Side-chain swaps in a minibinder for a universal stress protein

The target is a universal stress protein from Dehalococcoidia, possibly a single domain of it.

Target sequence: MVEKILVPMDGSRKSLKALSYAIDAAKCFNGSIVILRVITLSMLEMAWNSPSSGGPIIKQDFLKEADRRDKRTISRVRKYLRDKLKAVTDNGLEGSFRVMVGDPADSIKQCCQEEKIDLIVMNANNRGWLKRAILGSVTDEILRTSSVPVLVLRPGRK

Starting binder sequence: SPEERFLRAFREESARLAPEGFSLRMLDEDRVYIELSGLLILVLSPFPRSERSVRKLREYAAFAKVIHDAQERRR

The two are predicted to dock like this:
Amino acid sequence: MVEKILVPMDGSRKSLKALSYAIDAAKCFNGSIVILRVITLSMLEMAWNSPSSGGPIIKQDFLKEADRRDKRTISRVRKYLRDKLKAVTDNGLEGSFRVMVGDPADSIKQCCQEEKIDLIVMNANNRGWLKRAILGSVTDEILRTSSVPVLVLRPGRK
Amino acid sequence: SPEERFLRAFREESARLAPEGFSLRMLDEDRVYIELSGLLILVLSPFPRSERSVRKLREYAAFAKVIHDAQERRR
């Protein structure tokens, strides 16, 4: 049976729909929901390994500002997820959220292992994932590599 | 052979579920696709090629239908 459901969210309306399906699934089995947001390393950009680039002082100032931006970004994401978790708890369900930094597919798989997830609920890429694999698609990679069932919402559904 | 029994069981289960609106397919050697009404897809992985695994497809189909019906009631 399904006891713990993972919902990867990116703030889009499609991911809100995925949460709605996960809530209904969890209600069927008195299960719980984990909402996950992955922040990519590209949002936290840095690359100061050039010997000609101006030295340690410039690098340290960049790293301090990057750290402050990361903390602000994580704080905004946590506030958003806390708000979305209210939809779960308003439906009488147990739930939690996580924020992870890194590659989305790797982070989702790691979260599944750590939280002992039984089901992933996510949206399909509208690029024909069954007949024309899209390299680099998070959904496509999860479908190829997941060790748990994946409930996929098709684009344009009601 | 075990493979022949699996394939026969899979075809029989697919035929049993088709009138209920399900479409079943093997995506590859260890993944199964269950589609309901063209809108909701459940991908099972890993899916062992055995008669036991085929018998579990009814449970997954029932699960998908309950979720689908709950979502339709919200409309």
């Amino acid at each position: 049976m399904v006891e713990k459901i993972l919902v990867p969210m990116d703030g889009s309306r499609k991911s809100l729909k995925a949460l709605s399906y996960a809530i209904d699934a969890a209600k069927c089995f008195n299960g719980s929901i984990v909402i996950l947001r992955v922040i990519t390393l590209s949002m936290l950009e840095m690359a100061w390994n050039s010997p000609s680039s101006g030295g340690p002082i410039i690098k340290q100032d960049f790293l301090k500002e990057a750290d402050r931006r990361d903390k602000r970004t994580i704080s905004r994401v946590r506030k958003y997820l806390r708000d979305k978790l209210k939809a779960v708890t308003d439906n009488g369900l147990e739930g939690s959220f996580r924020v992870m930094v890194g590659d989305p597919a790797d982070s989702i798989k790691q979260c599944c292992q750590e939280e002992k997830i039984d089901l992933i609920v996510m949206n399909a890429n509208n690029r024909g994932w069954l007949k024309r694999a899209i390299l680099g698609s998070v959904t496509d990679e999860i479908l190829r590599t997941s060790s748990v069932p994946v409930l996929v919402l098709r684009p344009g559904r009601k | 052979s075990p493979e022949e029994r699996f394939l026969r069981a899979f075809r029989e289960e697919s035929a049993r579920l088709a009138p209920e609106g399900f479409s079943l397919r093997m995506l590859d050697e260890d993944r199964v696709y269950i589609e309901l009404s063209g809108l909701l897809i459940l991908v099972l992985s890993p899916f062992p090629r055995s008669e036991r695994s085929v018998r579990k497809l009814r449970e997954y189909a029932a699960f998908a239908k309950v979720i689908h019906d709950a979502q339709e009631r919200r409309r």

All structures and binding outcomes here come from prediction, and none has been measured.

The first variant swaps binder isoleucine 41 to aspartate and alanine 70 to histidine, and it ranks worse than the starting design. On the third strand, Asp41 keeps its backbone hydrogen bond to target Val152 and replaces nonpolar contact with target Arg154 by a salt bridge. His70, on the second helix, meets target Asp24 as alanine did. However, binder Leu39 loses its hold on target Arg154 and Arg157, which may outweigh the new charge pair. The starting design remains the template, the best design so far.

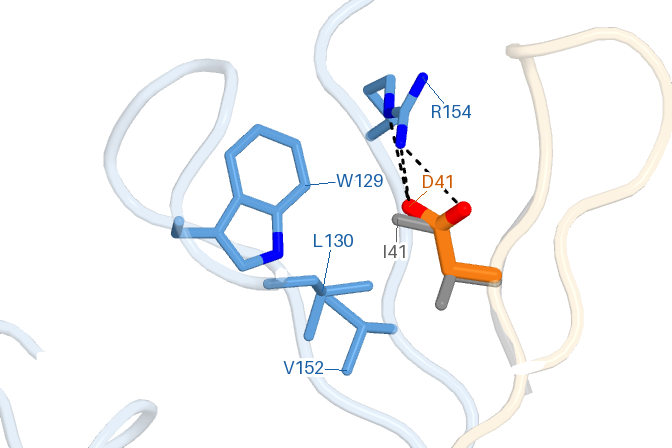
Isoleucine 41 to aspartate near target Val152 and Arg154, with the old side chain gray, the new one orange and target residues blue. Here and below, any dashes link polar atoms that lie close in one sampled model; some don't hold up in repeat predictions, and the text doesn't count them.

Swapping proline 46 to arginine and isoleucine 67 to proline also ranks worse. Loop residue 46 still rests against target Ser147, while Pro67 keeps target Tyr21 but trades Ala25 for Asp24. Proline lacks the amide hydrogen a helix needs, so strain in the second helix is a plausible cause, though the two swaps cannot be separated.

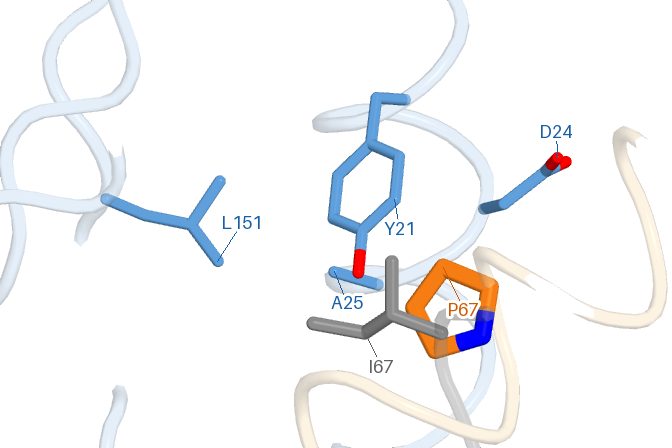
Isoleucine 67 to proline, with target Tyr21, Asp24, Ala25 and Leu151.

With leucine 39 to threonine, the design ranks better and becomes the template. This loop residue keeps its backbone hydrogen bond to target Arg154 and gives up contact with Arg157, while binder Phe63 gains target Met1. A small polar side chain may suit these charged surroundings better than leucine.

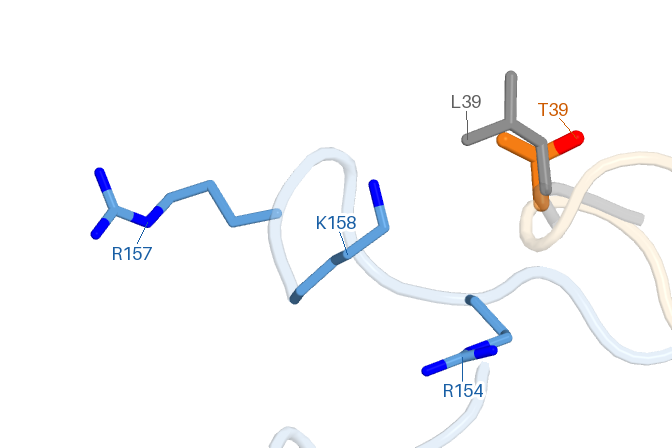
Leucine 39 to threonine beside target Arg154, Arg157 and Lys158.

The next variant, arginine 31 to tryptophan with arginine 74 to asparagine, ranks far worse. On the second strand, Trp31 lies against target Leu143 and Arg144 but loses arginine's hydrogen bond to the Leu143 backbone. On the second helix, Asn74 reduces a salt bridge with target Asp24 to a neutral hydrogen bond. Binder Ser45 and Pro46 also leave target Ser146 and Ser147. Any of these losses could contribute.

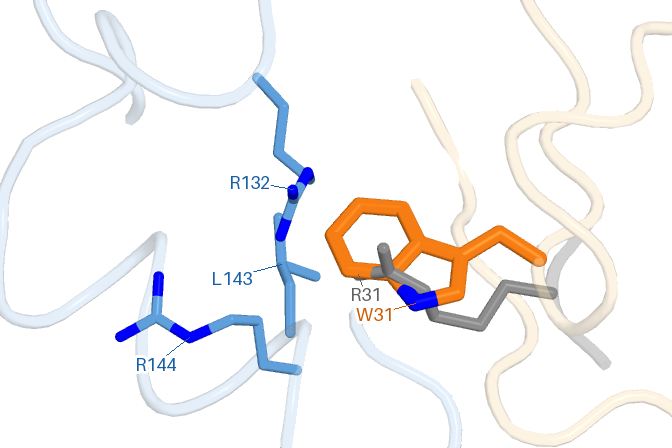
Arginine 31 to tryptophan, with target Arg132, Leu143 and Arg144.

Arginine 25 to tryptophan and valine 43 to tryptophan leave the rank about the same. On the first strand, residue 25 moves from target Trp129 and Leu130 to Lys131. On the third, Trp43 keeps its backbone bond to target Val150 and spreads across Trp129, Leu143 and Val150. There appears to be room for a large ring, but binder Arg31 and Ser45 lose hydrogen bonds, perhaps cancelling any benefit. The template is unchanged.

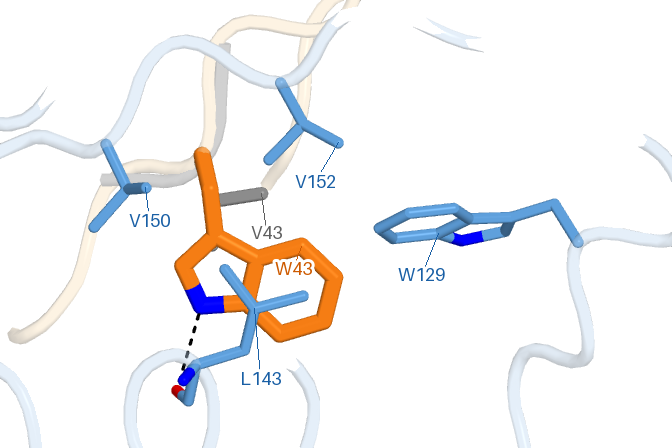
Valine 43 to tryptophan among target Trp129, Leu143, Val150 and Val152.

A variant combining isoleucine 41 to glutamate with glutamine 71 to tryptophan ranks far worse. Glu41 retains the old contacts and adds a salt bridge to target Arg154. Trp71, on the second helix, touches target Tyr21 and Pro155 but gives up glutamine's hydrogen bonds to Ser20 and Asp24. Binder Leu40 and Ile67 both lose target Tyr21, suggesting that the bulky ring disturbs the local fit, although the glutamate may share the blame.

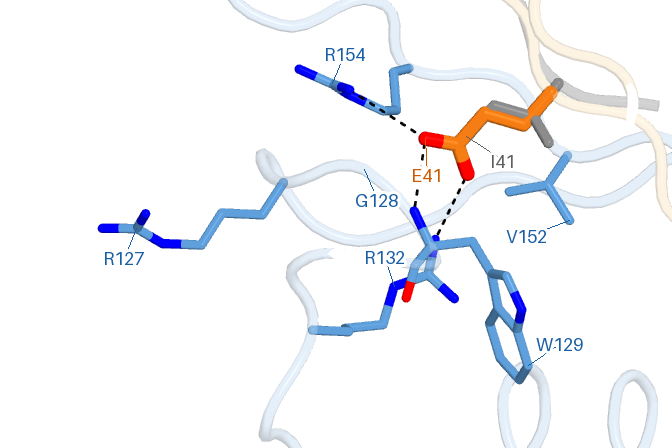
Isoleucine 41 to glutamate, with target Trp129, Val152 and Arg154.

Isoleucine 34 to leucine, paired with leucine 40 to alanine, likewise ranks far worse. Residue 34, on the second strand, has no steady target contact in either form. Leu40, on the third, fills a hydrophobic patch formed by target Tyr21, Leu151 and Leu153, whereas alanine loses the tyrosine and only grazes the leucines. The vacated space is the likelier cause.

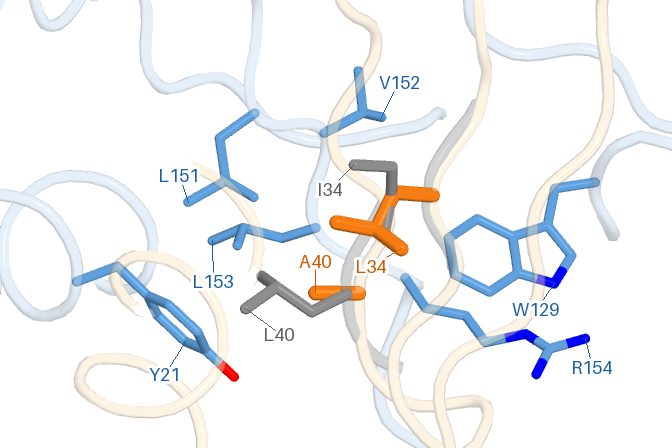
Leucine 40 to alanine and isoleucine 34 to leucine, with target Tyr21, Trp129, Leu151 and Leu153.

When leucine 40 to valine accompanies alanine 70 to asparagine, the result is again far worse. Asn70 still meets target Asp24, but Val40 only brushes target Leu151 and Val152, and binder Phe63 loses target Met1 and Val2. Both variants that shorten residue 40 fare badly, suggesting that the patch needs leucine's reach as well as its hydrophobicity.

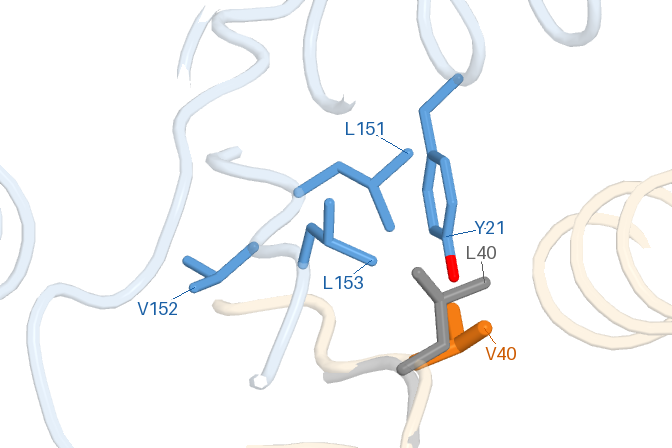
Leucine 40 to valine, with target Tyr21, Leu151, Val152 and Leu153.

The rank hardly moves with arginine 25 to leucine and glutamate 35 to glutamine, so the template stands. Leu25 loses steady contact with the target. On the second strand, Gln35 gives up both contact with target Trp129 and a salt bridge to Arg154. That charge pair therefore seems dispensable, at least when a similar polar side chain takes glutamate's place.

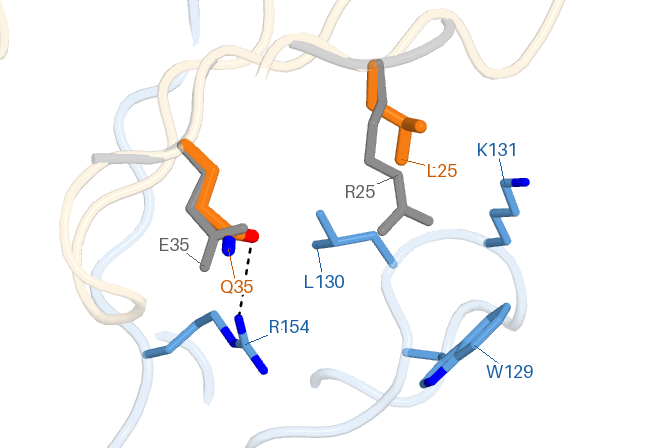
Glutamate 35 to glutamine and arginine 25 to leucine near target Trp129, Leu130, Lys131 and Arg154.

Isoleucine 41 to valine, alone, ranks about the same and is not carried forward. Valine preserves the backbone bond to target Val152 and the contact with Arg154. Both side chains are beta-branched and suit a strand, so isoleucine's extra carbon probably adds little.

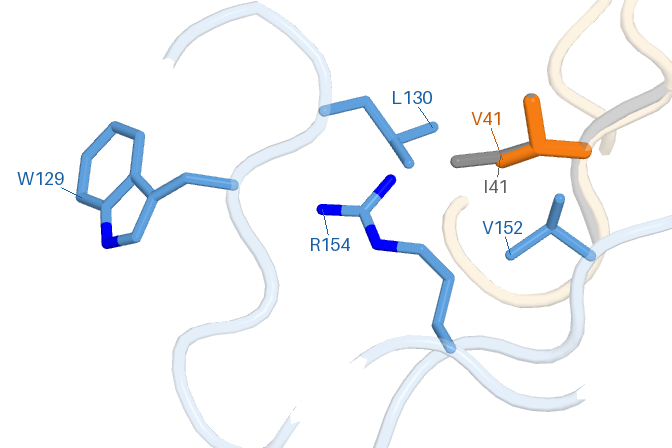
Isoleucine 41 to valine beside target Val152 and Arg154.

The single swap of glutamate 35 to phenylalanine ranks far worse. The ring finds no steady partner, and the binder shifts on the target. Binder Thr39 loses its backbone bond to target Arg154, and binder Leu40 leaves target Tyr21 and Leu151. Since glutamine is tolerated without the salt bridge, the cost more likely comes from placing a bulky nonpolar group here.

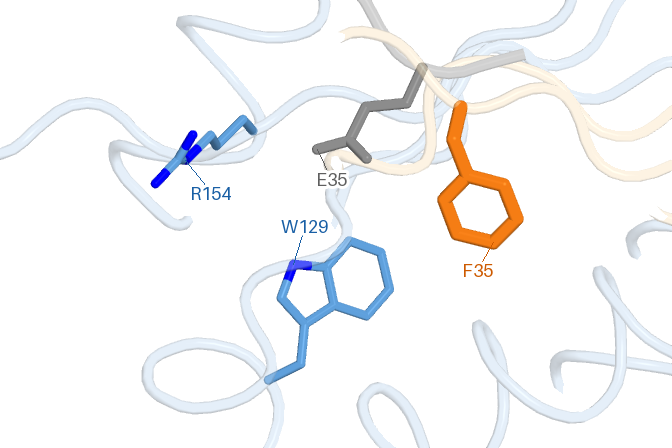
Glutamate 35 to phenylalanine, with target Trp129 and Arg154.

Phenylalanine 63 to leucine makes no clear difference to the rank and is set aside. This second-helix residue keeps target Phe29 and exchanges Met1, Val2 and Leu119 for Ala25 and Cys28. The largely hydrophobic surface apparently does not require an aromatic partner.

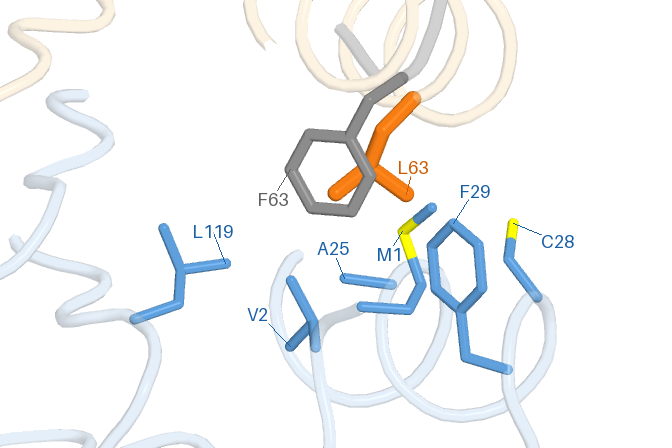
Phenylalanine 63 to leucine among target Met1, Val2, Ala25, Cys28, Phe29 and Leu119.

Swapping valine 43 to threonine and glutamine 71 to asparagine gives a far worse rank. Thr43 keeps valine's contacts but brings a hydroxyl beside hydrophobic target Leu143. The shorter Asn71 hydrogen-bonds to target Tyr21 and Asp24 and no longer reaches Ser20. Either change could be costly, and this variant does not distinguish them.

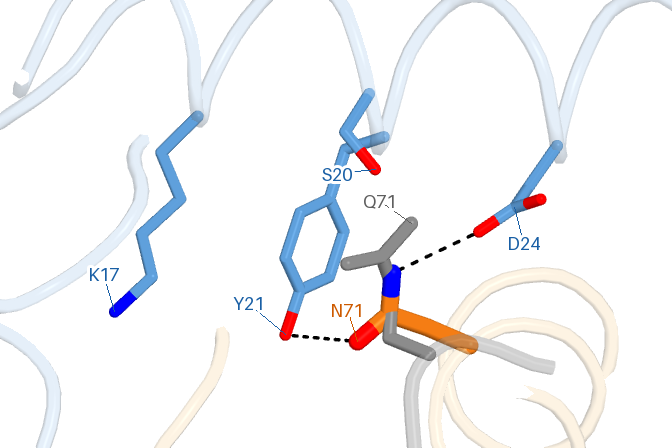
Glutamine 71 to asparagine, with target Lys17, Ser20, Tyr21 and Asp24.

Arginine 25 to glutamate with glutamate 59 to alanine ranks level with the template, which is retained. Glu25 leaves target Trp129 and Leu130 for a salt bridge with Lys131, and Ala59, on the second helix, gives up a marginal contact with target Met1. Such varied substitutions at residue 25 pass without net effect that it appears peripheral.

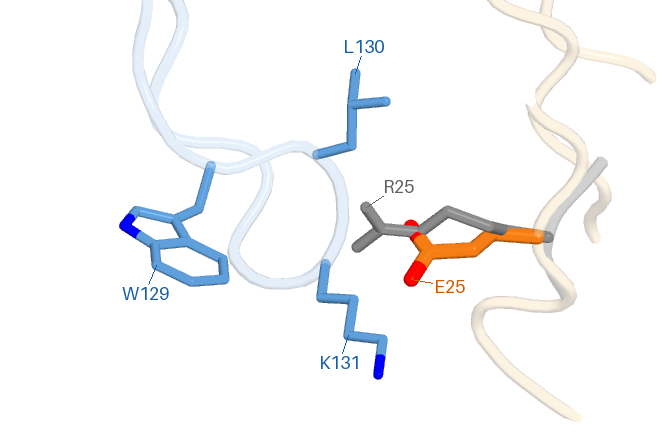
Arginine 25 to glutamate beside target Trp129, Leu130 and Lys131.

With glutamate 35 to lysine and valine 43 to proline, the design ranks far worse. No reliable bound arrangement is predicted, so the new contacts cannot be read. Lysine would bring positive charge toward target Arg154, and proline could disrupt the backbone pairing with target Val150, but both explanations rest on chemistry alone.

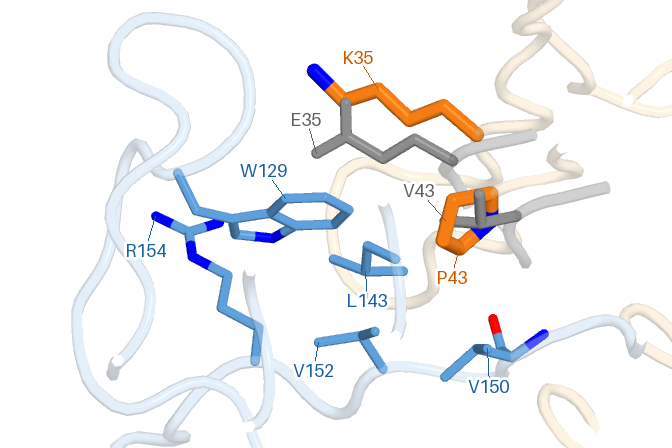
Valine 43 to proline and glutamate 35 to lysine, with target Leu143, Val150 and Arg154.

Isoleucine 67 to leucine ranks about the same and is not adopted. The side chain stays on target Ala25 and gains Asp24 while losing Tyr21 and Leu151. This helical site seems to accept more than one aliphatic shape.

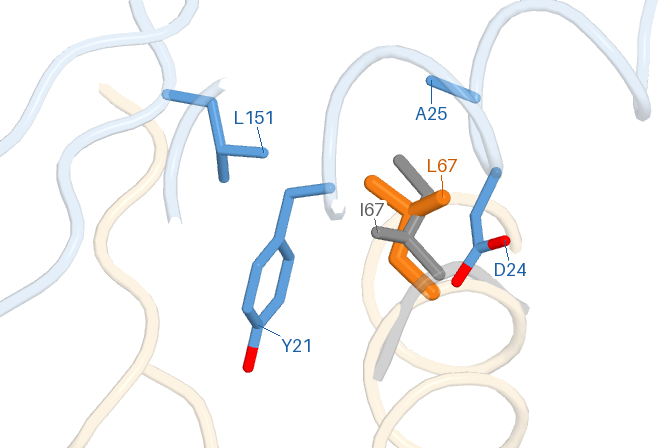
Isoleucine 67 to leucine, with target Tyr21, Asp24, Ala25 and Leu151.

Combining isoleucine 41 to valine with phenylalanine 63 to leucine leaves both rank and template unchanged. Val41 preserves its contacts with target Val152 and Arg154, and Leu63 again shifts toward target Ala25 and Cys28, this time retaining Met1. These individually neutral swaps remain neutral together.

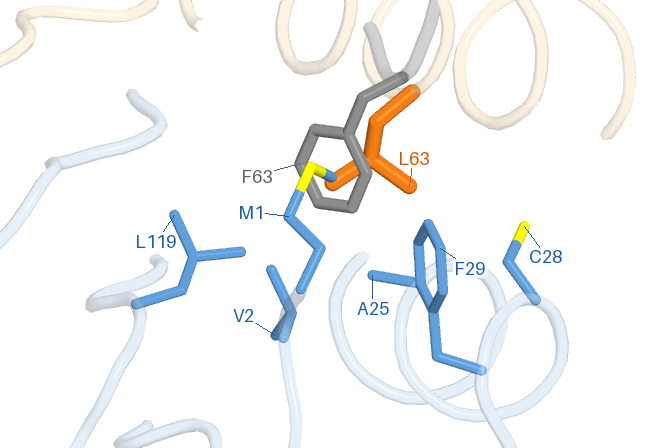
Phenylalanine 63 to leucine, with target Met1, Ala25, Cys28 and Phe29.

Phenylalanine 63 to methionine with isoleucine 67 to valine ranks better, and both enter the template. Met63 settles against target Ala25, Cys28 and Phe29, while Val67 keeps Tyr21 and Ala25 and trades Leu151 for Asp24. Binder Tyr60 gains target Val2 and Pro149, and binder Ser45 forms a backbone bond with target Val148. The slimmer pair may let the helix seat better. Leu63 reaches the same partners without benefit, however, so those contacts alone do not explain the gain.

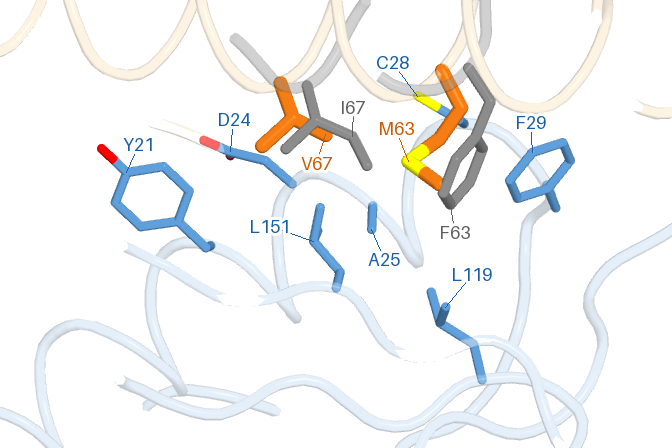
Phenylalanine 63 to methionine and isoleucine 67 to valine against target Tyr21, Asp24, Ala25, Cys28 and Phe29.

The variant with glycine 38 to aspartate and proline 46 to glutamate ranks better and becomes the template. Gly38, in the loop before the third strand, only skims target Arg154. Asp38 forms salt bridges with target Arg127 and Arg157, hydrogen-bonds to both and to Arg154, and lies against Gly156. Glu46 makes firmer contact with target Ser147, though binder Ser45 loses its bond to target Val148. An acid among arginines is the likelier source of the gain, but neither swap is tested alone.

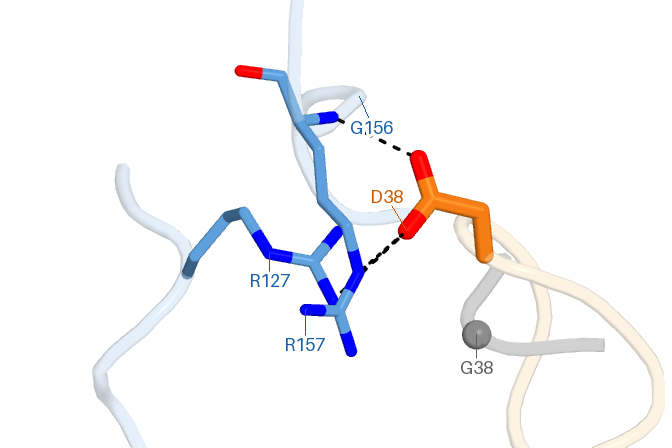
Glycine 38 to aspartate, with target Arg127, Gly156 and Arg157.

This last template is the best design overall. It carries Asp38, Thr39, Glu46, Met63 and Val67, ranks far better than the start, and has a confidently predicted interface.

Final binder sequence: SPEERFLRAFREESARLAPEGFSLRMLDEDRVYIELSDTLILVLSEFPRSERSVRKLREYAAMAKVVHDAQERRR

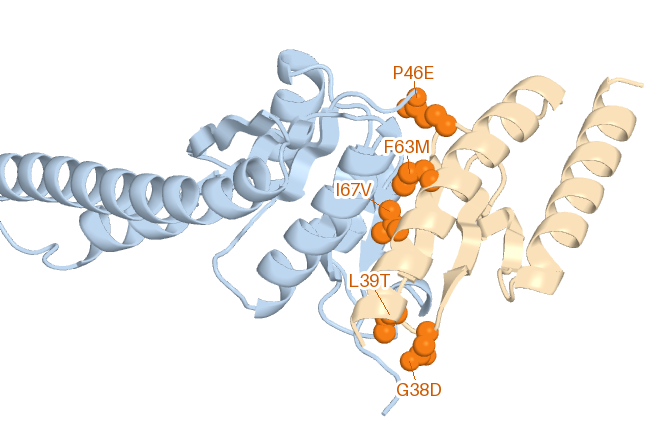
The final complex, with the target pale blue, the binder pale orange and side chains that differ from the start as orange spheres.

For this target, the predictions favor a binder whose backbone at residues 39, 41 and 43 pairs with target Arg154, Val152 and Val150. They favor leucine at binder position 40 to fill the patch at target Tyr21, Leu151 and Leu153, and nonpolar side chains at 41 and 43. In the preceding loop, threonine suits 39, and aspartate at 38 appears to suit the target's arginines. Along the binder helix, methionine at 63 with valine at 67 covers the target's hydrophobic surface, while Gln71 and Arg74 supply polar partners for target Ser20 and Asp24.

The predictions disfavor phenylalanine at binder position 35, where glutamate or glutamine serves. Less certainly, because the evidence comes from paired swaps, they disfavor shortening Leu40, replacing Gln71, exchanging Arg31 and Arg74 together, an acid at 41, and proline within the pairing strand or the helix. An added salt bridge does not by itself ensure better predicted binding.